# Reshaping a nanobody against a TfoX C-terminal domain

The surface covered by this nanobody was a helical face of a bacterial TfoX C-terminal domain-containing protein. It combined phenylalanine and leucine side chains with acidic, basic and polar neighbors. All structures and outcomes described here came from computation, and none was tested experimentally.

Target sequence: MTELTSMTNIGAEMARKLRAVGIHSAEELMETGSKEAFFRLKTLYPQVCLVHLYTLEGAVQNVEFNSLSRDQKRDLRAFSDCLKGRTPPPPKAANPSENEDRL

Starting nanobody: QVQLVESGGGPVEAGGSLRLSCAASGRTSSIDFMAWFRQAPGKEREFLSVLSLKSGITSIADSVKGRFTMSRDPAKITVYLQMNGLKPEDTAVYYCAAFRLSDGSGIRSAEGYKDWGQGTQVTVSS

Co-folded model of the target and the binder:
């Protein structure tokens, strides 16, 4: 069993929250996947947001979350926005990379 | 090749309760979430709730929060929708649906679901 904090992008605070939702190791997070983990976290911790989903996917892929592809970030954003129950996002008019990289 | 079968619908008096069931069979190992939707006459399908099959954690639409509860049988791929305090505006066909993360991201949108049950009618009289 490998510690969660050994994963790229995963610090002590994220690791604590992951354990609270039943994910106790790097192997468990990889098996669970970023979207399921985010669903659990968002349900228990309403303050969890899109950056946390990027962080989780980066950890699963063993890359810094800023290295996720444009298509991956768009897909993850759609998942996060769907969970918020918001009005649909505005039509895409800008460079997607600028839209996703800074929070 | 997933089959979803809803049951438990029917007529009910306003203020009453119903419990819907949805049993999944076939190739269920790829299903990540199961959800309940409803469709009133002349309206689009409305998201009600979703449950993760891996964790049992649920998310409920604000419109029915406090009245509807989703749960599962941990021994099988069966989910339930407990509906309390029913009102005439709850009259609709209620649908069970199955979601795969491999298919996309829209777990609260009917368009994200490829596997649907036949629906069960709930009719709430005043």
């Amino acid at each position: 069993m490998t510690e969660l904090t050994s994963m790229t992008n995963i610090g002590a605070e994220m690791a604590r929250k992951l354990r609270a939702v039943g994910i106790h190791s790097a192997e468990e997070l990889m098996e669970t996947g970023s979207k399921e983990a985010f669903f659990r976290l968002k349900t228990l911790y309403p303050q969890v947001c899109l950056v946390h989903l990027y962080t989780l996917e980066g950890a699963v892929q063993n890359v810094e979350f800023n290295s996720l592809s444009r298509d991956q970030k768009r897909d993850l954003r759609a998942f996060s926005d769907c969970l918020k129950g918001r009005t649909p996002p505005p039509p895409k008019a800008a460079n997607p990379s600028e839209n996703e990289d800074r929070l | 090749q997933v089959q979803l079968v809803e049951s438990g619908g029917g007529p009910v008096e306003a203020g009453g309760s119903l419990r819907l069931s949805c049993a999944a069979s076939g190739r269920t190992s790829s299903i990540d979430f199961m959800a309940w939707f409803r469709q009133a006459p002349g309206k689009e399908r409305e998201f009600l709730s979703v449950l993760s099959l891996k964790s049992g954690i649920t998310s409920i639409a604000d419109s029915v929060k406090g009245r509807f509860t989703m749960s599962r049988d941990p021994a099988k791929i069966t989910v339930y929708l407990q509906m309390n305090g029913l009102k005439p505006e709850d009259t609709a066909v209620y649908y069970c649906a199955a979601f795969r993360l491999s298919d996309g991201s829209g777990i609260r949108s009917a368009e994200g679901y490829k596997d649907w049950g036949q629906g069960t009618q709930v009719t709430v009289s005043s």

Numbering runs sequentially along each chain, not by an antibody scheme. Initially, the binder's CDR1 and CDR2 met the target around F39, with hydrogen bonds from CDR2 to E31 and E36, while CDR3 reached across K35, D75, F79, C82 and L83. Every replacement was in the binder, and each mutant was compared with its parent, the best design up to that point.

## 1. I57F and T58L

The I57F and T58L pair was predicted to underperform the parent by a wide margin. In CDR2, I57 had rested against target F39, R40 and T43, while T58 only grazed F39 and T43. Both replacements added bulk, which may have crowded the site, but the mutant had no reliable pose to confirm this.

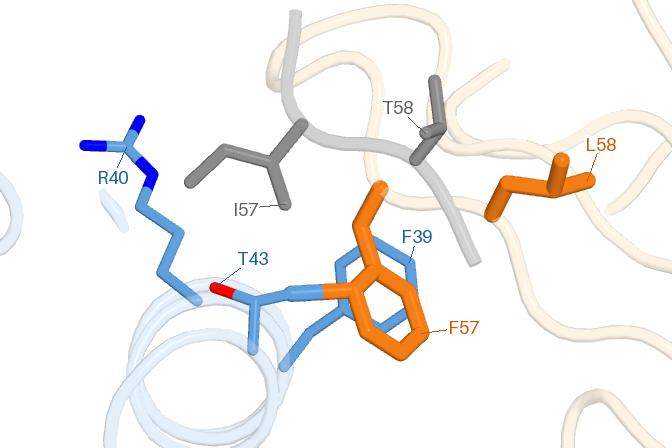
I57F and T58L near target F39, R40 and T43, with old side chains in gray, new ones in orange and target residues in blue. Only one of the repeated predictions is pictured each time, with dashes for its possible hydrogen bonds; the description keeps to bonds found in a majority of the models.

## 2. I57V and R108D

When I57V and R108D were introduced, the modelled complex was tighter. The smaller V57 still met target F39, R40 and T43. In CDR3, D108 kept contact with target C82 but lost arginine's hydrogen bond to that backbone and its contact with L83. Binder F33 also reached target F79. The charge reversal might have suited the nearby target R86, although no salt bridge appeared. This mutant became the parent.

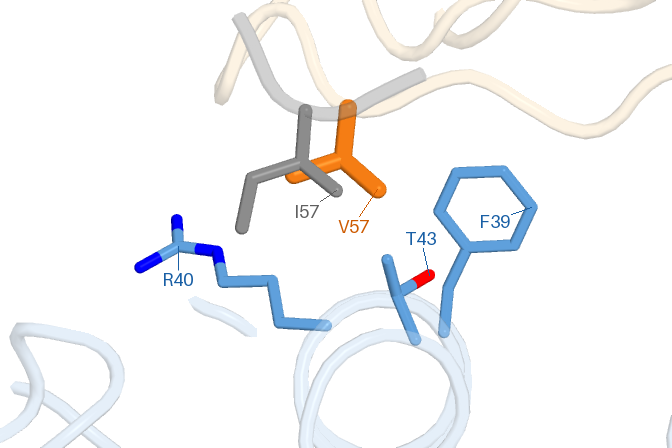
I57V beside target F39, R40 and T43.

## 3. V57F and L101T

Under V57F and L101T, predicted affinity fell sharply. F57 touched the same target residues as valine, F39, R40 and T43, so its ring found no new partner. In CDR3, the smaller, more polar T101 kept target K35 but lost F79. These contacts alone did not explain so large a drop.

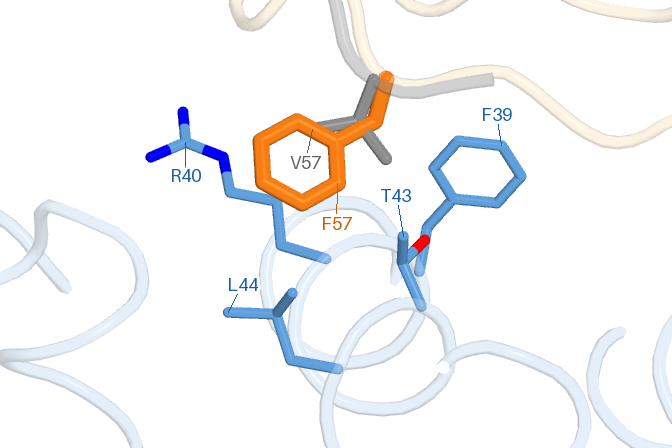
V57F beside target F39, R40, T43 and L44.

## 4. F33R and I107T

For F33R with I107T, the computed binding verdict was strongly unfavorable. Binder F33 in CDR1 and I107 in CDR3 had both lain against target F39 and F79, with I107 also reaching C82. No dependable pose emerged. Burying charged or polar groups costs them their surrounding water, a plausible penalty on this aromatic patch.

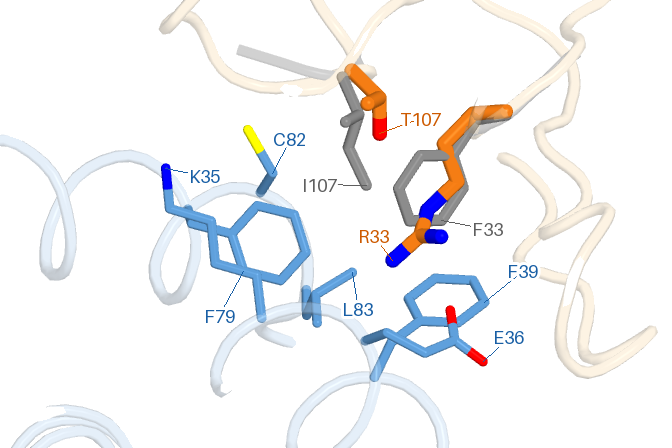
F33R and I107T, overlaid on the parent's pose, near target F39, F79, C82 and L83.

## 5. L101T and D108F

In the L101T and D108F mutant, predicted recognition of the target was much poorer. L101 had touched target K35 and F79, and D108 had touched C82, but the new contacts could not be established. Threonine at 101 had now featured in two large setbacks, each time with a different partner replacement, making it a suspect.

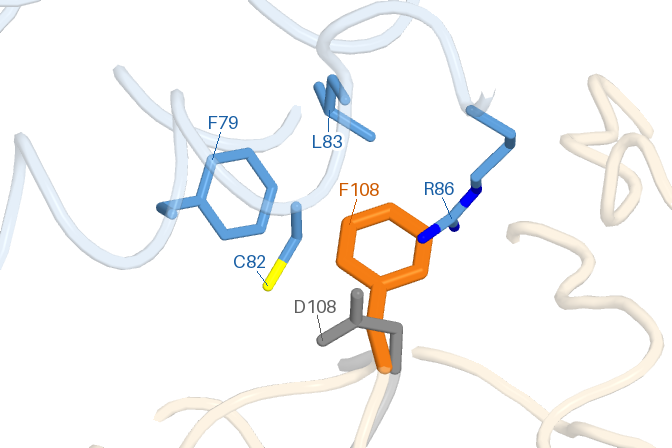
D108F, overlaid on the parent's pose, near target F79, C82, L83 and R86.

## 6. S105G and I107F

The CDR3 pair S105G and I107F was predicted to outperform the parent by far. S105 had hydrogen-bonded to target K35 and D75 and touched A78 and F79; G105 made only a backbone hydrogen bond to D75. F107 kept isoleucine's contacts with target F39, F79 and C82 and added L83. The broad ring may have covered the hydrophobic patch better while glycine let the loop settle. Both replacements were carried forward.

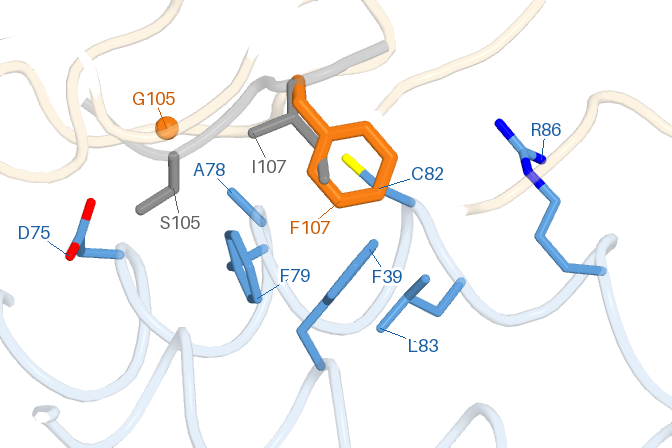
S105G and I107F near target F39, D75, F79, C82 and L83.

## 7. T58L and G105N

With T58L and G105N introduced, the modelled complex was weaker. L58 stayed peripheral, brushing target F39 but no longer T43. N105 gave up glycine's backbone hydrogen bond and only skimmed target D75, A78 and F79. Adding a polar side chain thus did not guarantee a polar interaction.

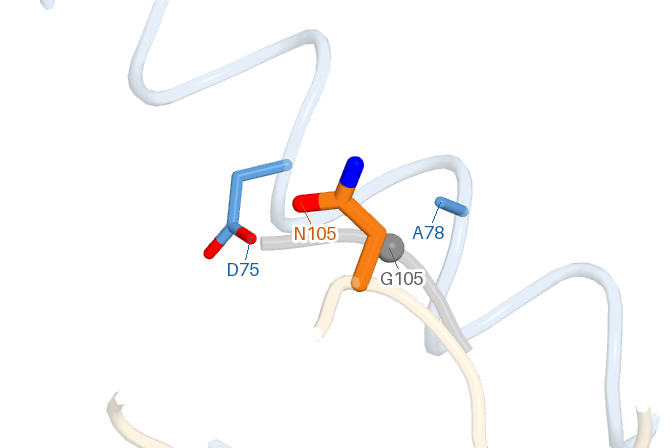
G105N beside target D75 and A78.

## 8. V57T and F107L

Under V57T and F107L, expected affinity went down. T57 kept target F39 and T43 and added R40, while L107 held F39 and F79 but lost C82 and L83. Binder F99 gained contact with F79, and G105 lost its hydrogen bond to D75. Reduced coverage at 107 was a plausible cause, though the hydroxyl at 57 could have contributed.

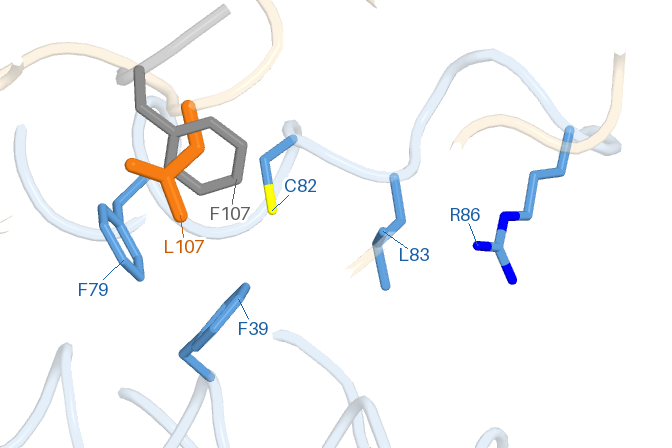
F107L near target F39, F79, C82, L83 and R86.

## 9. G105Y and D108Y

Looking at G105Y and D108Y, the predicted binding verdict was heavily unfavorable. Large rings replaced the glycine bonded to target D75 and the aspartate beside target C82. CDR3 may have lacked room for them, but the mutant could not be placed with confidence.

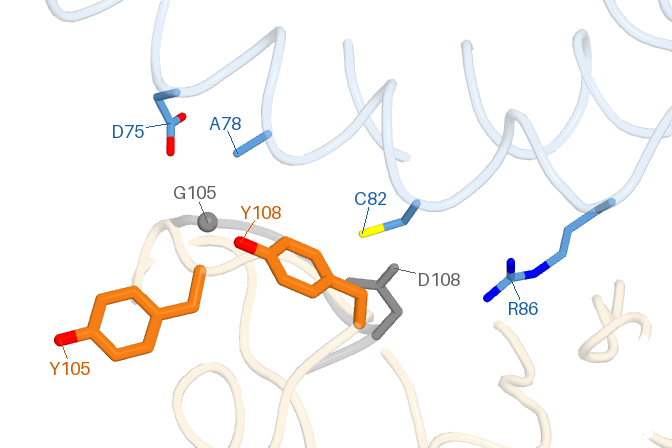
G105Y and D108Y, overlaid on the parent's pose, near target D75, A78, C82 and R86.

## 10. F33G and S59A

In the F33G and S59A mutant, modelled recognition was far poorer. G33 made no lasting contact where phenylalanine had met target F39 and F79. In CDR2, A59 kept target F39 but lacked the hydrogen bond that this parent's S59 made to target R86. The binder adopted a different pose, perhaps because removing the ring took away an anchor.

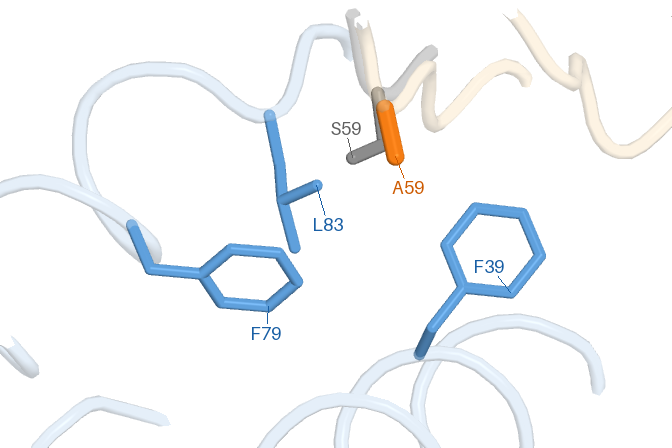
S59A near target F39, F79 and L83, with the parent overlaid on the mutant's pose.

## 11. S52R and S59Q

Together, S52R and S59Q were predicted to fall far short of the parent. R52 turned serine's hydrogen bond with target E36 into a salt bridge and kept F39, while Q59 traded target F39 and R86 for a hydrogen bond to the C82 backbone.

The pose shifted, however. Binder V50 lost F39, S55 lost E36 and R40, and although L101 gained E36, K54 approached the like-charged target R40. The longer side chains apparently made their bonds at the expense of the surrounding CDR2 fit.

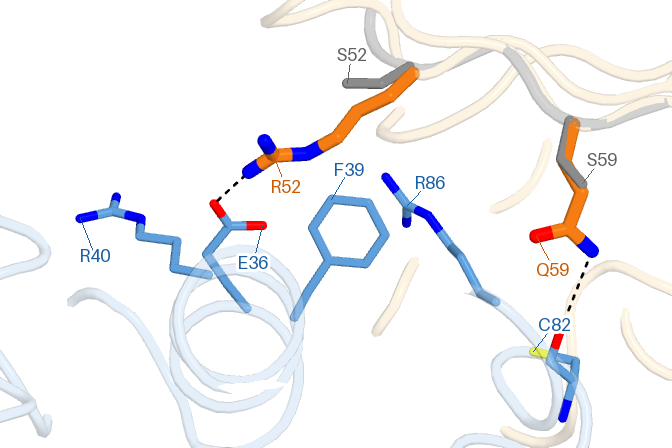
S52R and S59Q near target E36, F39, R40, C82 and R86, with the parent overlaid on the mutant's pose.

## 12. T58F and F107Y

When T58F and F107Y were introduced, the predicted complex was weaker. F58, like threonine, only brushed target F39 and T43, and Y107 retained target F39, F79, C82 and L83. The contacts left the decline unexplained, though tyrosine's hydroxyl may have been awkward on a nonpolar surface.

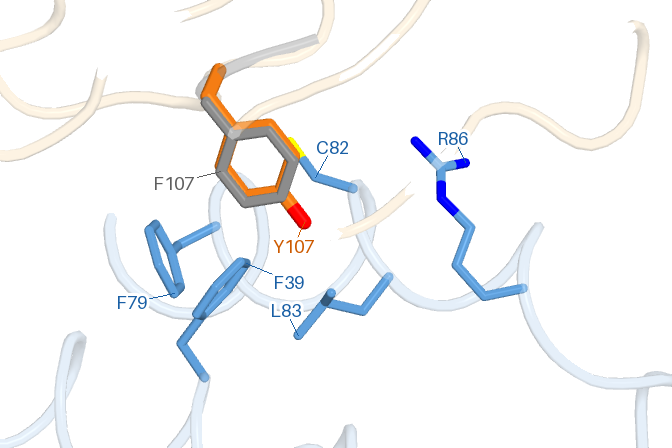
F107Y near target F39, F79, C82, L83 and R86.

## 13. V50I and L101I

Under V50I and L101I, computed affinity went up. In CDR2, I50 stayed against target F39 with a slightly larger side chain. I101 kept target K35 but released F79, which binder F99 now touched. T101 had also lost F79, so that loss alone was unlikely to explain its setbacks; hydrophobic bulk at 101 may have mattered more. This mutant became the parent.

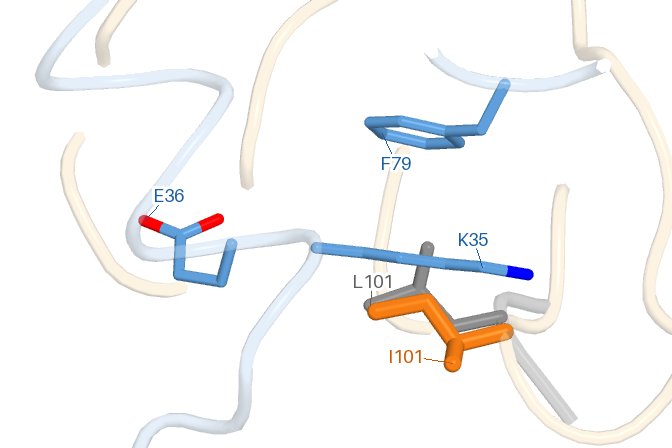
L101I near target K35, E36 and F79.

## 14. F33L and F99L

For F33L with F99L, the modelled binding verdict was unfavorable. L33 kept target F39 but lost F79, and L99 in CDR3 lost F79 without finding another steady partner. Binder F107 also lost F39. Leucine preserved hydrophobicity but apparently lacked the reach and flat face of the rings.

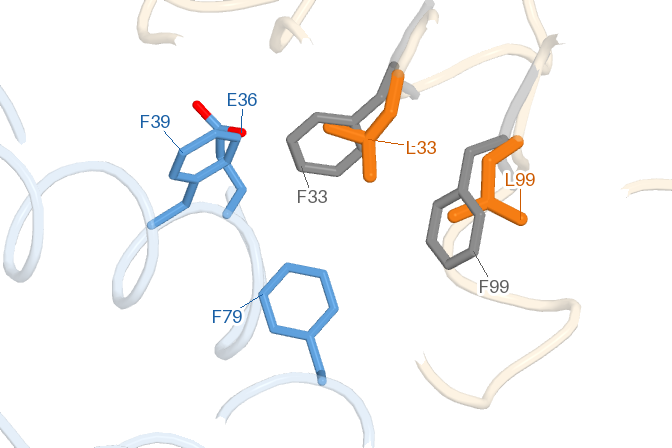
F33L and F99L near target E36, F39 and F79.

## 15. F99L and G105A

In the F99L and G105A mutant, predicted recognition was poorer. A105 preserved the backbone hydrogen bond to target D75, whereas L99 again lost target F79. The repeated loss suggested a role for the ring at 99, although a cost from alanine's methyl group could not be excluded.

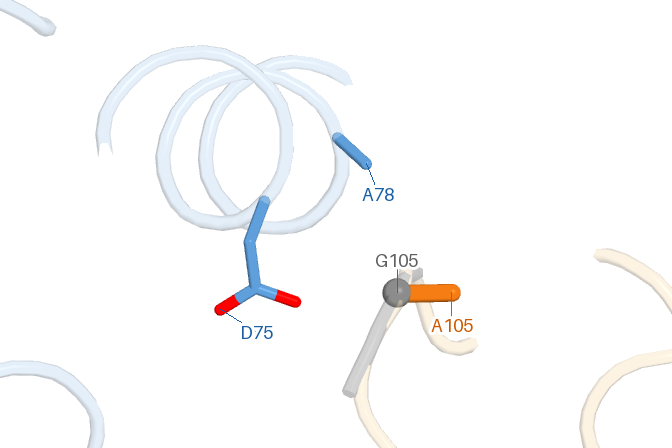
G105A beside target D75 and A78.

## 16. F33L and S52N

The combination of F33L and S52N was predicted to underperform the parent severely. It removed the ring that met target F39 and F79 and enlarged the serine bonded to target E36, and it yielded no trustworthy pose. F33L had done less harm alongside F99L, which cast suspicion on N52 without isolating it.

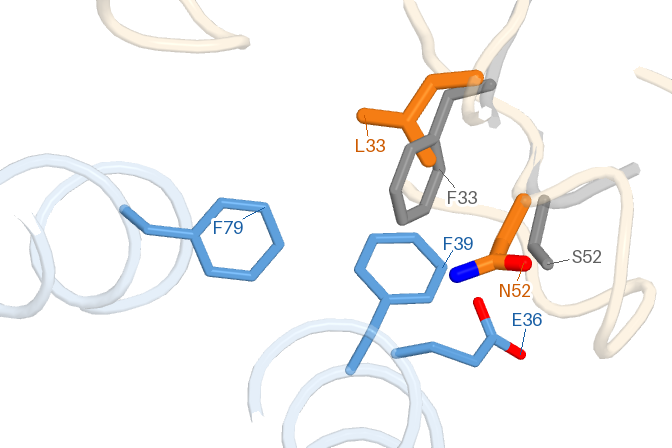
F33L and S52N, overlaid on the parent's pose, near target E36, F39 and F79.

## 17. F33N and S59P

Once F33N and S59P were introduced, the modelled complex was much weaker. Binder F33 had touched target F39 and F79, and S59 had touched F39; the mutant's placement was uncertain. Asparagine offered little nonpolar surface, and proline, which lacks a backbone hydrogen-bond donor, may have distorted the strand leaving CDR2.

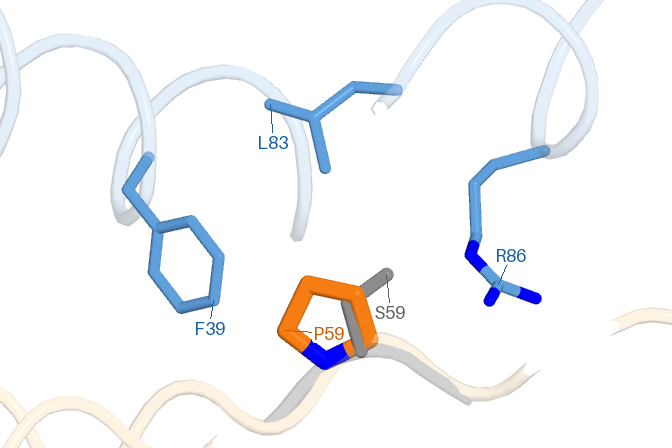
S59P, overlaid on the parent's pose, near target F39, L83 and R86.

## The resulting design

The best design was mutant 13, carrying V50I, I57V, L101I, S105G, I107F and R108D. It was predicted to bind far better than the starting nanobody, with a confidently modelled interface.

Final nanobody: QVQLVESGGGPVEAGGSLRLSCAASGRTSSIDFMAWFRQAPGKEREFLSILSLKSGVTSIADSVKGRFTMSRDPAKITVYLQMNGLKPEDTAVYYCAAFRISDGGGFDSAEGYKDWGQGTQVTVSS

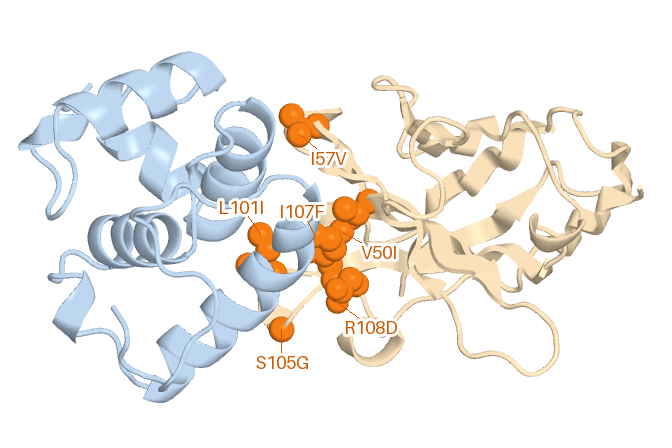
The final complex, with the target in pale blue, the binder in pale orange and side chains that differ from the start as orange spheres.

## What this target wants from a binder

Because replacements came in pairs, preferences at single positions remain inferences. The predictions favored aromatic coverage of target F39 and F79: binder F33 and F107 spanned both, F107 extended to C82 and L83, and F99 supported F79. Medium-sized aliphatic side chains completed the fit, with I50 and V57 on target F39 and I101 on target K35.

Around this core, the predictions favored small residues. Binder S52 and S55 hydrogen-bonded to target E36, next to K54 bonding to the E31 backbone. S59 sat against target F39, G105 bonded to target D75 through its backbone, and D108 lay beside target C82.

The predictions argued against mutants that replaced the phenylalanines at binder positions 33, 99 or 107, put rings at 57 or 108, introduced threonine at 101, or enlarged 52, 58, 59 or 105. Overall, they favored close nonpolar packing around target F39 and F79, with compact polar contacts at the rim.